# Fitting a nanobody to a Paenibacillus DUF3024 protein

How does a binder grip a surface that mixes oily side chains with polar groups and exposed backbone? Covering the first can be favorable, but burying the others costs energy unless new hydrogen bonds replace those made with water. That is the problem at this site on a DUF3024 domain-containing protein from Paenibacillus, where a helical patch and several strands lie beside a C-terminal loop.

Target sequence: MDDFTKKRIQKIMNNYTENALPEHIKSQIKVGYKIRGNNVTLFQERQAFRSDQWVQLPIAQFRLAENVWKVYWQDSKNKWHFVDDIEPSENFEAQLEIVNNGHNGVFMLY

Starting nanobody: QVQLVESGGGLVQAGGSLRLSCTASGRSISEFVMAWFRQAPGKERDRVSAINTFGNKTWYHDSVKGRFTISRDNAKNTVYLQMNSLKPEDTAVYYCAAADPRRSNSLFDIDYWGQGTQVTVSS

Structure prediction before any mutation:
Amino acid sequence: MDDFTKKRIQKIMNNYTENALPEHIKSQIKVGYKIRGNNVTLFQERQAFRSDQWVQLPIAQFRLAENVWKVYWQDSKNKWHFVDDIEPSENFEAQLEIVNNGHNGVFMLY
Amino acid sequence: QVQLVESGGGLVQAGGSLRLSCTASGRSISEFVMAWFRQAPGKERDRVSAINTFGNKTWYHDSVKGRFTISRDNAKNTVYLQMNSLKPEDTAVYYCAAADPRRSNSLFDIDYWGQGTQVTVSS
């Protein structure tokens, strides 16, 4: 994606990840994102079972193609799947809000 | 290993209520996103309701919103589905499901299933 779009997405995602969690949950879960090419990946981080190590688990991926954002989820085998009942949209914030609200149990965040 | 056992199904008249229970063994339900699914005759298994590990987020299919309530009691290792204002279209086998958020963040990828309990709503 071009530099203007990337900077706009960074601003949106910085604000979202800083404010995503209720305060009492933040000690147990962290939320972050990465931008790679045309892909924006939202992550959660949790401590591994019986360990001090943190594991990074993808929540959702937003893919920009043909000027629209498509929403993907990742299965337990690390494969990405298009969420076909989320309409592709030019409005990234709308796509992020759908994921934040869980979308029919597809994204049961935290 | 986790085993899920549903109970509370049965025959009820339209407008009536039932409460389904799903009791887990092996591990605490506090580790899981818990959900209810249902499968009507000749239909695909479909999502009904879910509750996250902390209990602060719930989800309901539009067809049951306002009538069904999911809840969890971690001390009893049990999840409930309170079903009110039942309709004949709610007739199905209801399945309890558990998903480990450290493996997947989606209800498309369920780790453990119960064997199901029949709910029949007569007109």
């Amino acid at each position: 994606m071009d530099d203007f779009t990337k900077k706009r997405i960074q601003k949106i995602m910085n604000n979202y990840t800083e404010n995503a969690l209720p305060e009492h949950i933040k000690s147990q879960i962290k939320v972050g994102y990465k931008i790679r090419g045309n892909n924006v990946t939202l992550f959660q981080e949790r401590q591994a079972f019986r360990s001090d190590q943190w594991v990074q688990l993808p929540i959702a991926q937003f893919r920009l193609a043909e000027n629209v954002w498509k929403v993907y989820w990742q299965d337990s085998k690390n494969k990405w799947h298009f969420v076909d009942d989320i309409e592709p949209s030019e409005n990234f914030e709308a796509q992020l809000e759908i994921v934040n609200n869980g979308h029919n149990g597809v994204f049961m965040l935290y | 290993q986790v085993q899920l056992v549903e109970s509370g199904g049965g025959l009820v008249q339209a407008g009536g209520s039932l409460r389904l229970s799903c009791t887990a063994s092996g591990r605490s339900i506090s580790e899981f996103v818990m959900a209810w699914f249902r499968q009507a005759p000749g239909k695909e298994r479909d999502r009904v309701s879910a509750i996250n590990t902390f209990g602060n987020k719930t989800w309901y299919h539009d067809s049951v919103k306002g009538r069904f309530t999911i809840s969890r009691d971690n001390a009893k290792n049990t999840v409930y589905l309170q079903m009110n204002s039942l309709k004949p279209e709610d007739t199905a086998v209801y399945y309890c499901a558990a998903a480990d958020p450290r493996r997947s963040n989606s209800l498309f990828d369920i780790d453990y299933w119960g064997q199901g309990t029949q709910v029949t709503v007569s007109s």

Nothing here comes from a binding experiment; every structure and outcome is a prediction. Numbering is sequential along each chain, with no antibody scheme applied. Mutations are always in the binder, and each variant is compared with its parent, the best design so far.

At the outset, the binder's CDR2 loop spans the target's helical patch and terminal Y110. CDR3 reaches from target Q44 and R46 to W73 and S76, and forms backbone hydrogen bonds with target G105 and M108.

## F54→P + S104→D + L107→V

Is this variant predicted to be a stronger binder than the starting design, or a weaker one? A much weaker one.

In the parent, binder F54 covers target I25, Q28 and I29, S104 grazes the target's W73–S76 stretch, and L107 lies against target G105 and M108. The variant has no reliable pose, so any explanation is inference. Proline and valine offer less nonpolar surface, and aspartate could bring negative charge near target D75.

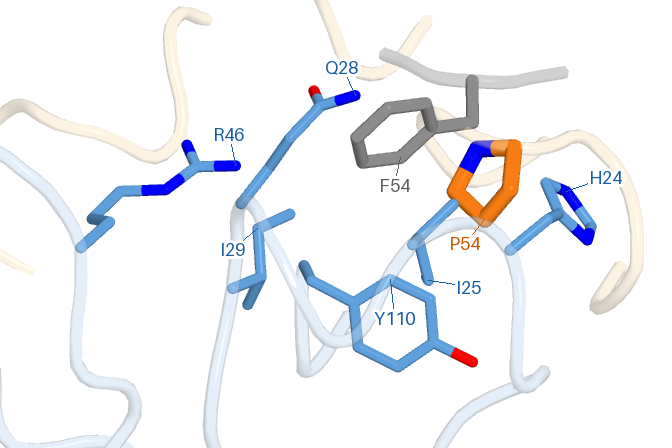
F54→P near target I25, Q28 and I29, with the old side chain gray, the new one orange and target residues blue. Throughout, dashed lines are the polar contacts of just the one model drawn; some don't hold up in repeat predictions, and the text doesn't count them.

## S104→P + D109→G

Should this be considered a gain-of-binding variant? No, it is predicted to lose a great deal of binding.

Binder D109 sits near the like charge of target D75 but also hydrogen-bonds to target S76. Glycine removes both the charge and the bonding side chain, while proline restricts the CDR3 backbone at 104. Either could unsettle the loop, though the modelled pose is too uncertain to tell.

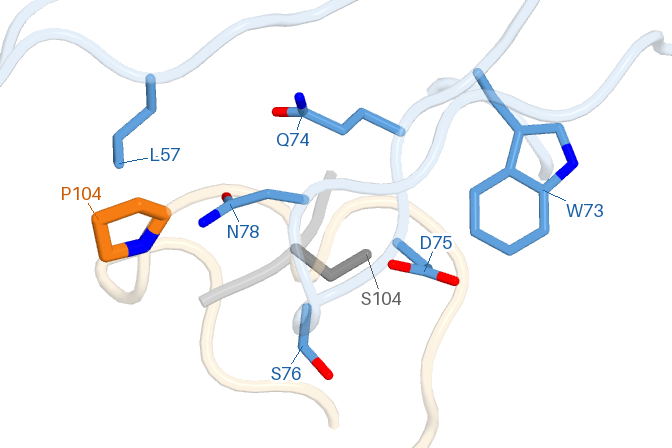
S104→P, laid onto the parent's pose, near target W73, Q74, D75 and S76.

## S104→L + L107→S

Do the predictions make this variant a priority to produce? No; expected binding falls.

Serine gives up the nonpolar bulk that binder L107 sets against target G105 and M108. Leucine at 104 adds such bulk near the largely polar target Q74–S76 stretch. Both are plausible costs, but no dependable placement emerges to confirm them.

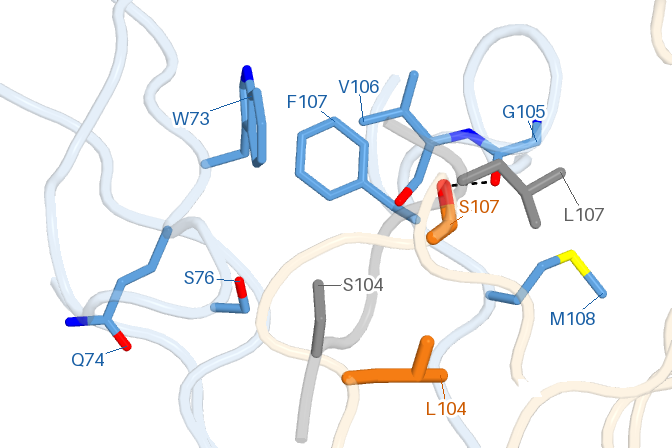
L107→S and S104→L among target W73, Q74, S76, G105 and M108.

## F54→Y + P101→R + S104→T

Is this a worse binder than the parent? Yes, it is predicted to bind worse.

Binder P101 rests against target R46, so arginine there could set two positive charges together, besides freeing a constrained piece of CDR3. Tyrosine adds a hydroxyl near the helical patch, and threonine adds a methyl at 104. The pose is again unresolved, leaving repulsion only a hypothesis.

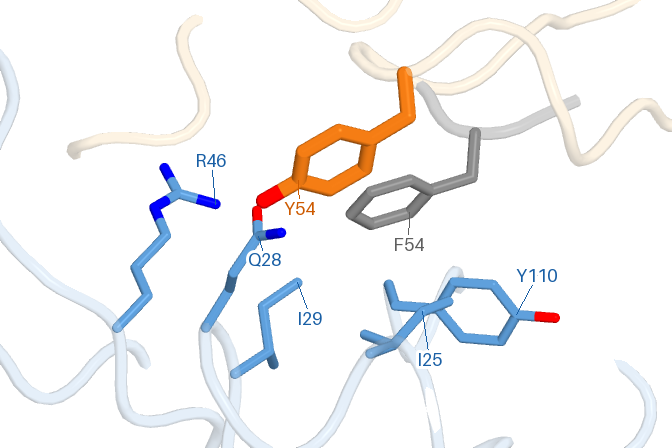
F54→Y beside target I25, Q28, I29, R46 and Y110.

## N56→Q + S104→T + L107→I

Is predicted binding diminished in this variant? No, it stays about the same.

Binder positions 56 and 104 touch the target only lightly, before and after. I107 loses contact with target M108 but keeps the packing and backbone hydrogen bond at target G105, and binder R103 gains a bond to target S76. These conservative changes appear tolerable together, and the starting design remains the parent.

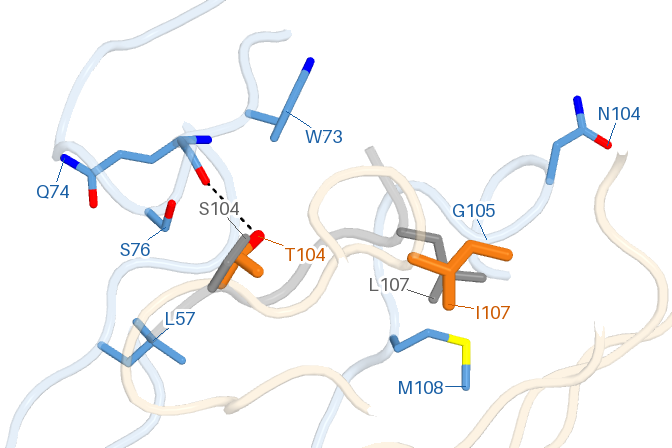
L107→I and S104→T near target Q74, S76, G105 and M108.

## N52→S + F108→L

How is predicted binding affected by this pair? Positively, and the variant becomes the parent.

Binder N52 in CDR2 hydrogen-bonds to the backbone of target L109 and Y110, whereas serine only brushes them. In CDR3, L108 keeps phenylalanine's contact with target V106 but lets go of W73. Lost contacts do not explain a gain. Perhaps a smaller side chain lets its loop settle more comfortably.

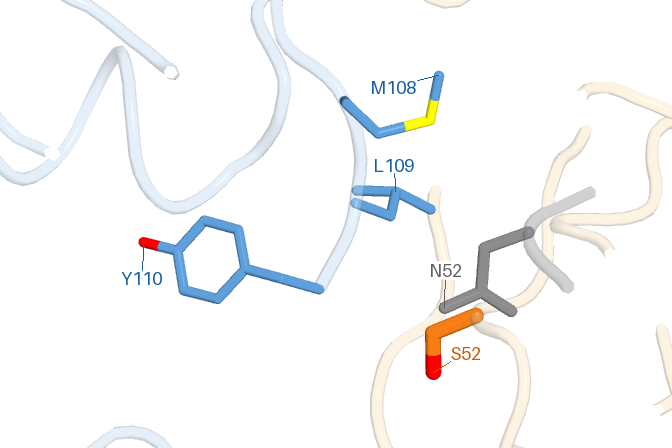
N52→S beside target M108, L109 and Y110.

## L107→M + D109→L

Which better describes this variant in the model, stronger than the parent or weaker? Weaker.

Binder M107 still touches target G105 and M108 and adds V106, but its backbone hydrogen bond moves from G105 to V106. Binder S106 loses its own bond to target V106. Position 109 only skims target S76 with either side chain. The new leucine thus finds little to bury, and the shifted bonding may fit less well.

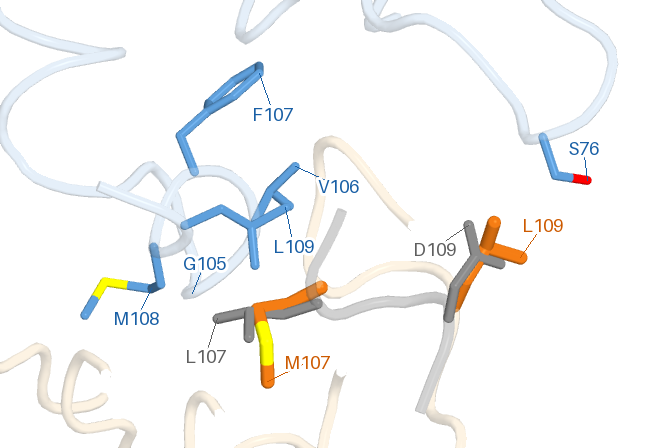
L107→M and D109→L near target S76, G105, V106 and M108.

## S104→G + N105→S

Does this count as a predicted gain-of-binding variant? No, the effect is roughly neutral, so the parent stays.

Binder N105 bonds to the backbone of target P58, while serine bonds to I59 and Q74 instead. G104 makes only glancing contacts, and the backbone bond of binder L107 again moves from target G105 to V106. CDR3 seems to trade one polar network for a comparable one, so that shift alone need not be costly.

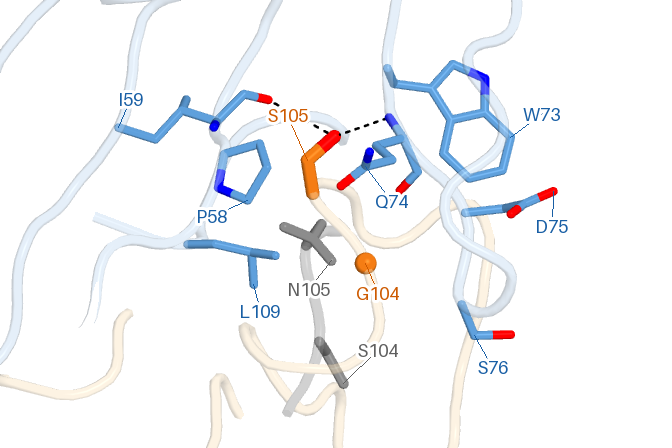
N105→S and S104→G near target P58, I59, Q74 and S76.

## F54→Y + S106→H + L107→H

Should this variant be prioritized for making? No; its predicted binding drops.

Binder Y54 keeps the helical contacts and adds a hydrogen bond to target Q28. Both histidines reach target W73, but the backbone of target V106 loses its bond from binder 106, and that of G105 its bond from 107. Binder L108 also leaves target V106. The rings may be too bulky for this close approach to the target loop.

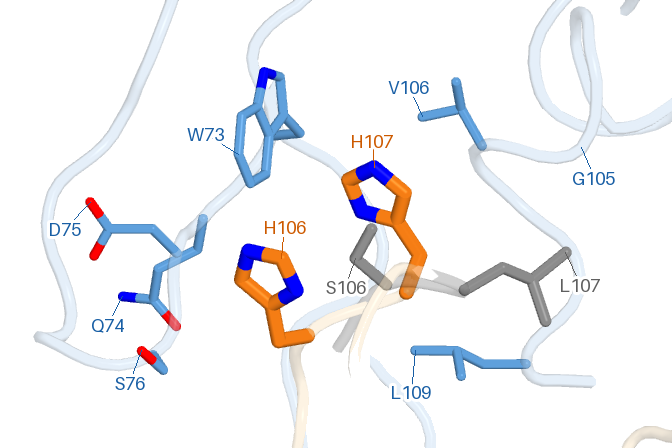
S106→H and L107→H, with the parent laid onto the new pose, near target W73, D75, G105 and V106.

## S52→L + K57→L

Is the nanobody expected to bind worse after these mutations? Yes, far worse.

Binder L52 now presses against target M108 and Y110, where serine made little contact. Binder L57 also reaches target Y110 but loses lysine's hydrogen bonds to target N100, and binder N56 leaves target I25. The added nonpolar contact may crowd CDR2 out of position.

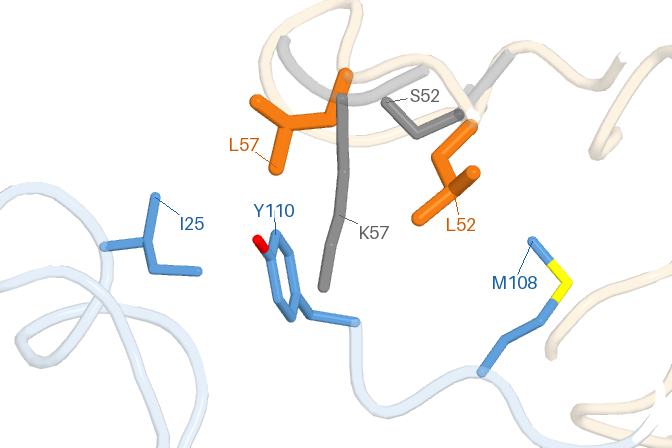
K57→L and S52→L, with the parent laid onto the new pose, near target I25, M108 and Y110.

## S52→N + L108→E

Does the model show diminished binding here? Yes, diminished.

Binder N52 regains a bond to the backbone of target L109 and contact with Y110. Binder E108 leaves target V106 and lies against W73. A carboxylate is expensive to strip of water on such a nonpolar surface, which makes glutamate the likelier culprit, although it is not tested alone.

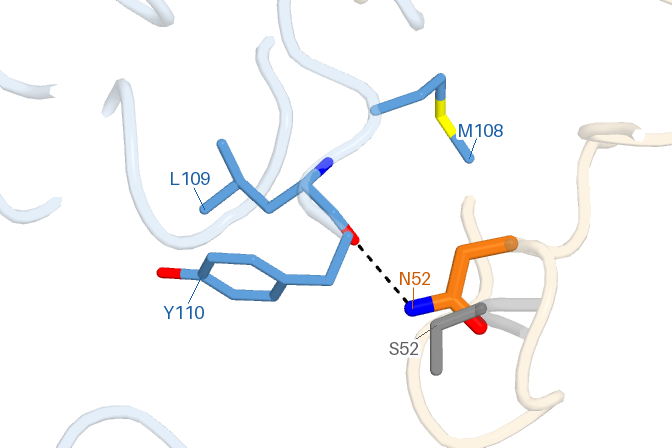
S52→N beside target M108, L109 and Y110.

## N56→F + N105→M + D109→S

How does this combination affect predicted binding? It raises it, and the variant is the new parent.

Binder F56 gives up asparagine's bond to target Y110 but spreads over P22, H24, I25 and Y110. M105 exchanges a bond to target P58 for packing against Q44, I59, M108 and L109, plus a backbone bond with M108. S109 touches target W73 and hydrogen-bonds to S76 without carrying a charge near D75. Each change suits its surroundings, and their contributions cannot be separated.

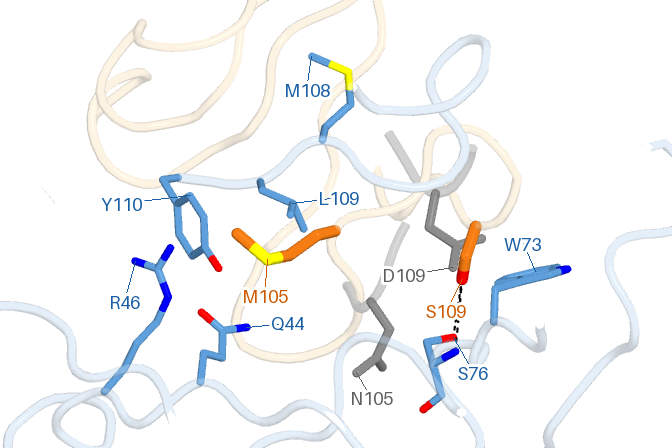
N105→M and D109→S among target Q44, W73, S76, M108 and L109.

## S52→N + M105→N

Is the predicted result a stronger binder than the parent, or a weaker one? A weaker one.

Binder N105 bonds to the backbone of target I59 but loses methionine's contacts with Q44 and M108, including the backbone bond. N52 bonds to target Y110 while giving up serine's contact with M108, and binder F54 leaves Y110. The shorter, polar residue at 105 probably fills its space less well.

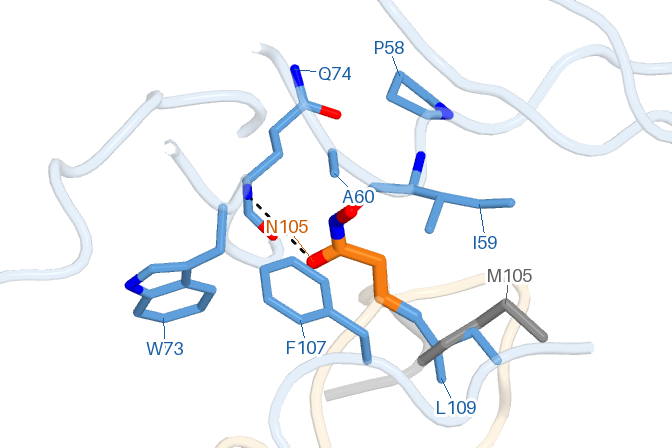
M105→N near target P58, I59, Q74 and L109.

## M105→F + S109→G

Should this variant be classed as gaining binding? No, the predicted loss is large.

Binder F105 keeps the backbone bond with target M108, but its packing moves from M108 and L109 toward L57. G109 loses the bonds to target S76. Farther off, binder F54 and F56 lose part of their hold on the helical patch. A rigid ring and a missing polar anchor may together shift the whole binder.

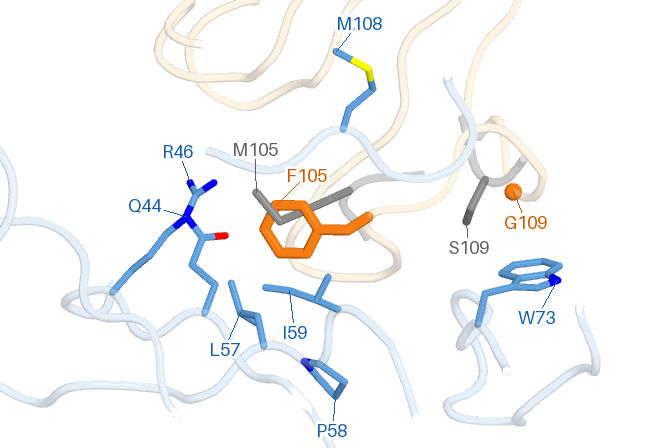
M105→F and S109→G among target Q44, L57, I59, W73 and M108.

## E31→K + L108→F

Would the predictions put this variant forward for production? No; expected binding falls sharply.

Binder position 31 in CDR1 only grazes target F49 with either charge. In this parent, binder L108 touches both target W73 and V106, and phenylalanine does the same. Binder P101 and S109, however, lose hydrogen bonds to target Q44 and S76. The larger ring may displace CDR3, but the contacts hardly account for so large a drop, and the charge reversal could contribute.

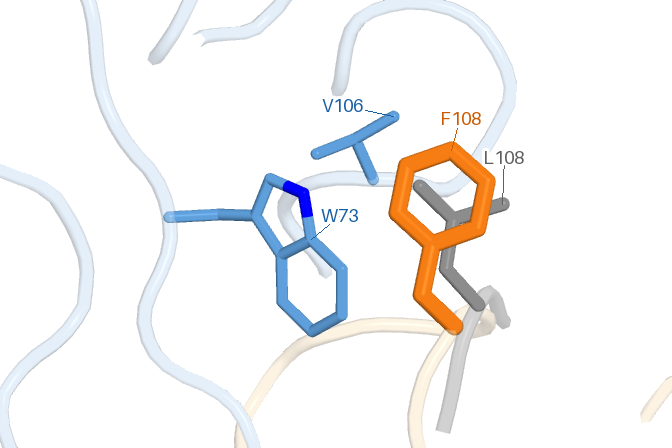
L108→F beside target W73 and V106.

## V33→I + S52→N + A99→L

Is this variant modelled as a worse binder than its parent? No, it binds far better in the prediction and takes over as parent.

Binder I33 in CDR1 keeps valine's contact with target M108, and L99 in CDR3 just reaches that methionine, which alanine does not steadily touch. N52 hydrogen-bonds to the backbone of target Y110, while binder K57 moves from target N100 to Y110. The larger aliphatic residues may enclose M108 more snugly or brace the binder's loops. Since S52→N also occurs in weaker variants, it does not secure a gain regardless of its partners.

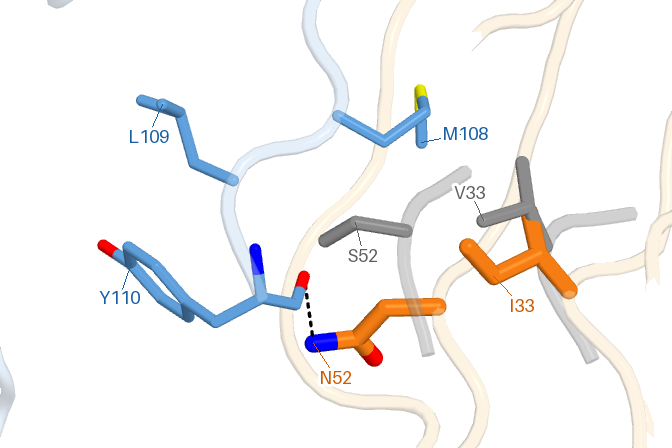
S52→N and V33→I beside target M108, L109 and Y110.

## K57→Y + R103→I

Is expected binding diminished by these mutations? Yes, greatly.

Binder Y57 adds target M108 to lysine's contact with Y110, and I103 touches target S76 as arginine does. Meanwhile binder F54 leaves target I25, and F56 leaves P22 and H24. The new ring may pull CDR2 away from the helical patch, though the lost charges could also matter.

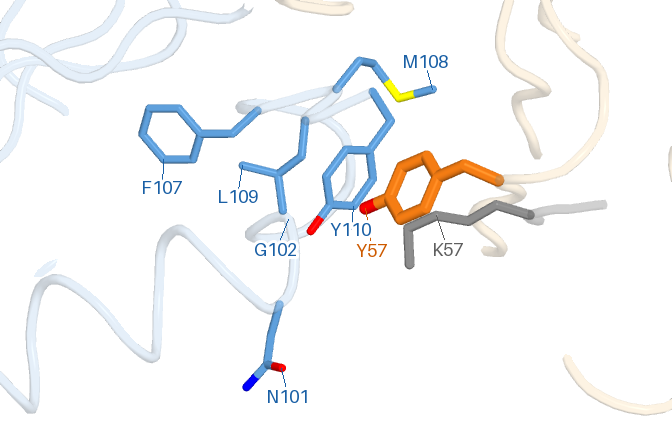
K57→Y near target F107, M108, L109 and Y110.

## S28→A + K57→R + M105→R

What happens to predicted binding with this trio? It is strongly reduced.

Binder position 28 has no lasting target contact either way. R57 bonds to the backbone of target N100, and R105 bonds to target P58 and Q74. Yet R105 abandons methionine's packing against target M108, L109 and Y110, and binder F56 loses target H24. The new hydrogen bonds apparently fail to repay the lost nonpolar contact.

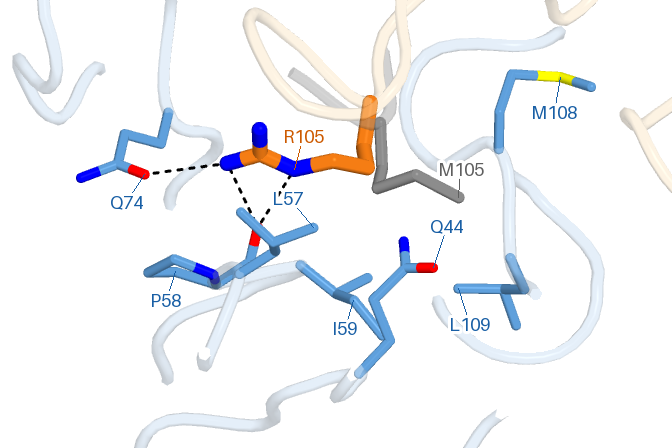
M105→R among target Q44, L57, P58, Q74 and M108.

## F54→Y + S109→Y

Stronger or weaker than the parent: which does the model expect? Much weaker.

Binder Y54 extends from target I25 to Q28 and I29. Y109 still touches target W73 and D75 but loses serine's hydrogen bonds to S76, and binder M105 no longer lies against target M108. Tyrosine's hydroxyl may simply sit too far out to replace serine's, though the change at 54 could share the blame.

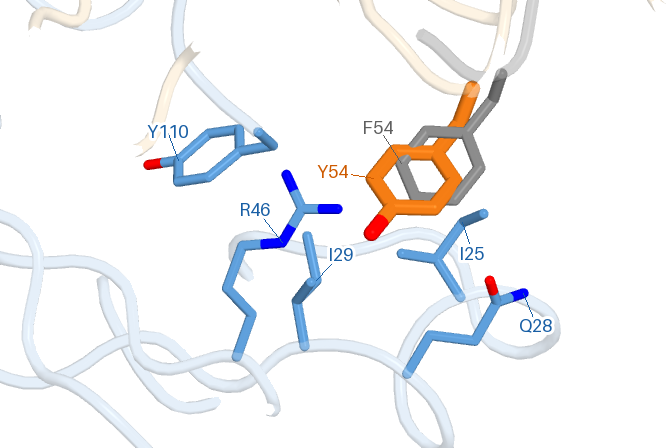
F54→Y beside target I25, Q28, I29 and Y110.

## What this target wants

The best design overall comes from the V33→I + S52→N + A99→L variant. It has a confidently modelled interface and is predicted to bind far better than the start. Its net changes are V33→I + N56→F + A99→L + N105→M + F108→L + D109→S.

Final sequence: QVQLVESGGGLVQAGGSLRLSCTASGRSISEFIMAWFRQAPGKERDRVSAINTFGFKTWYHDSVKGRFTISRDNAKNTVYLQMNSLKPEDTAVYYCAALDPRRSMSLLSIDYWGQGTQVTVSS

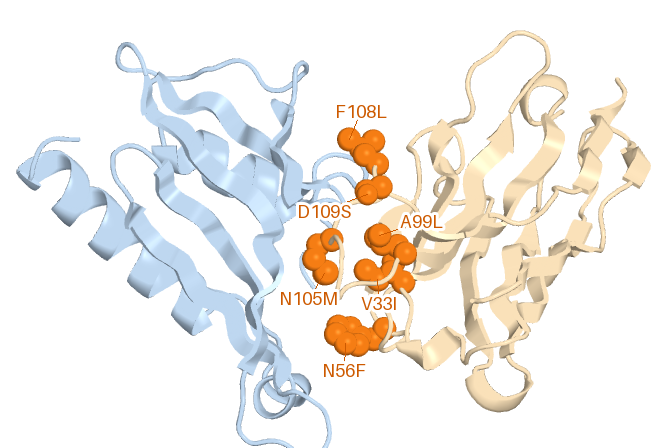
The whole final complex, with the target pale blue, the binder pale orange and side chains that differ from the start as orange spheres.

Because mutations come in groups, preferences at single positions are inferences. The predictions favor a nonpolar enclosure for target M108, built from binder I33, A50, M105 and L107, with L99 at its edge. At 105, flexible methionine is favored over asparagine, phenylalanine or arginine. They also favor phenylalanines at binder 54 and 56 for the helical patch around target I25, and leucine at 108 against target W73 and V106.

The favored polar contacts are short and close-fitting. Binder N52 bonds to the backbone of target Y110, although serine also serves at 52. Binder S106 bonds to target V106 and S109 to target S76, while the backbones of binder 105 and 107 pair with target M108 and G105.

The predictions argue against charge at binder 105 or 108, bulky rings at 106, 107 or 109, glycine at 109, and replacing K57 or F54. Extra local contact is no guarantee of improvement, especially when it comes with CDR2 slipping off the helical patch or CDR3 losing its hold on target S76.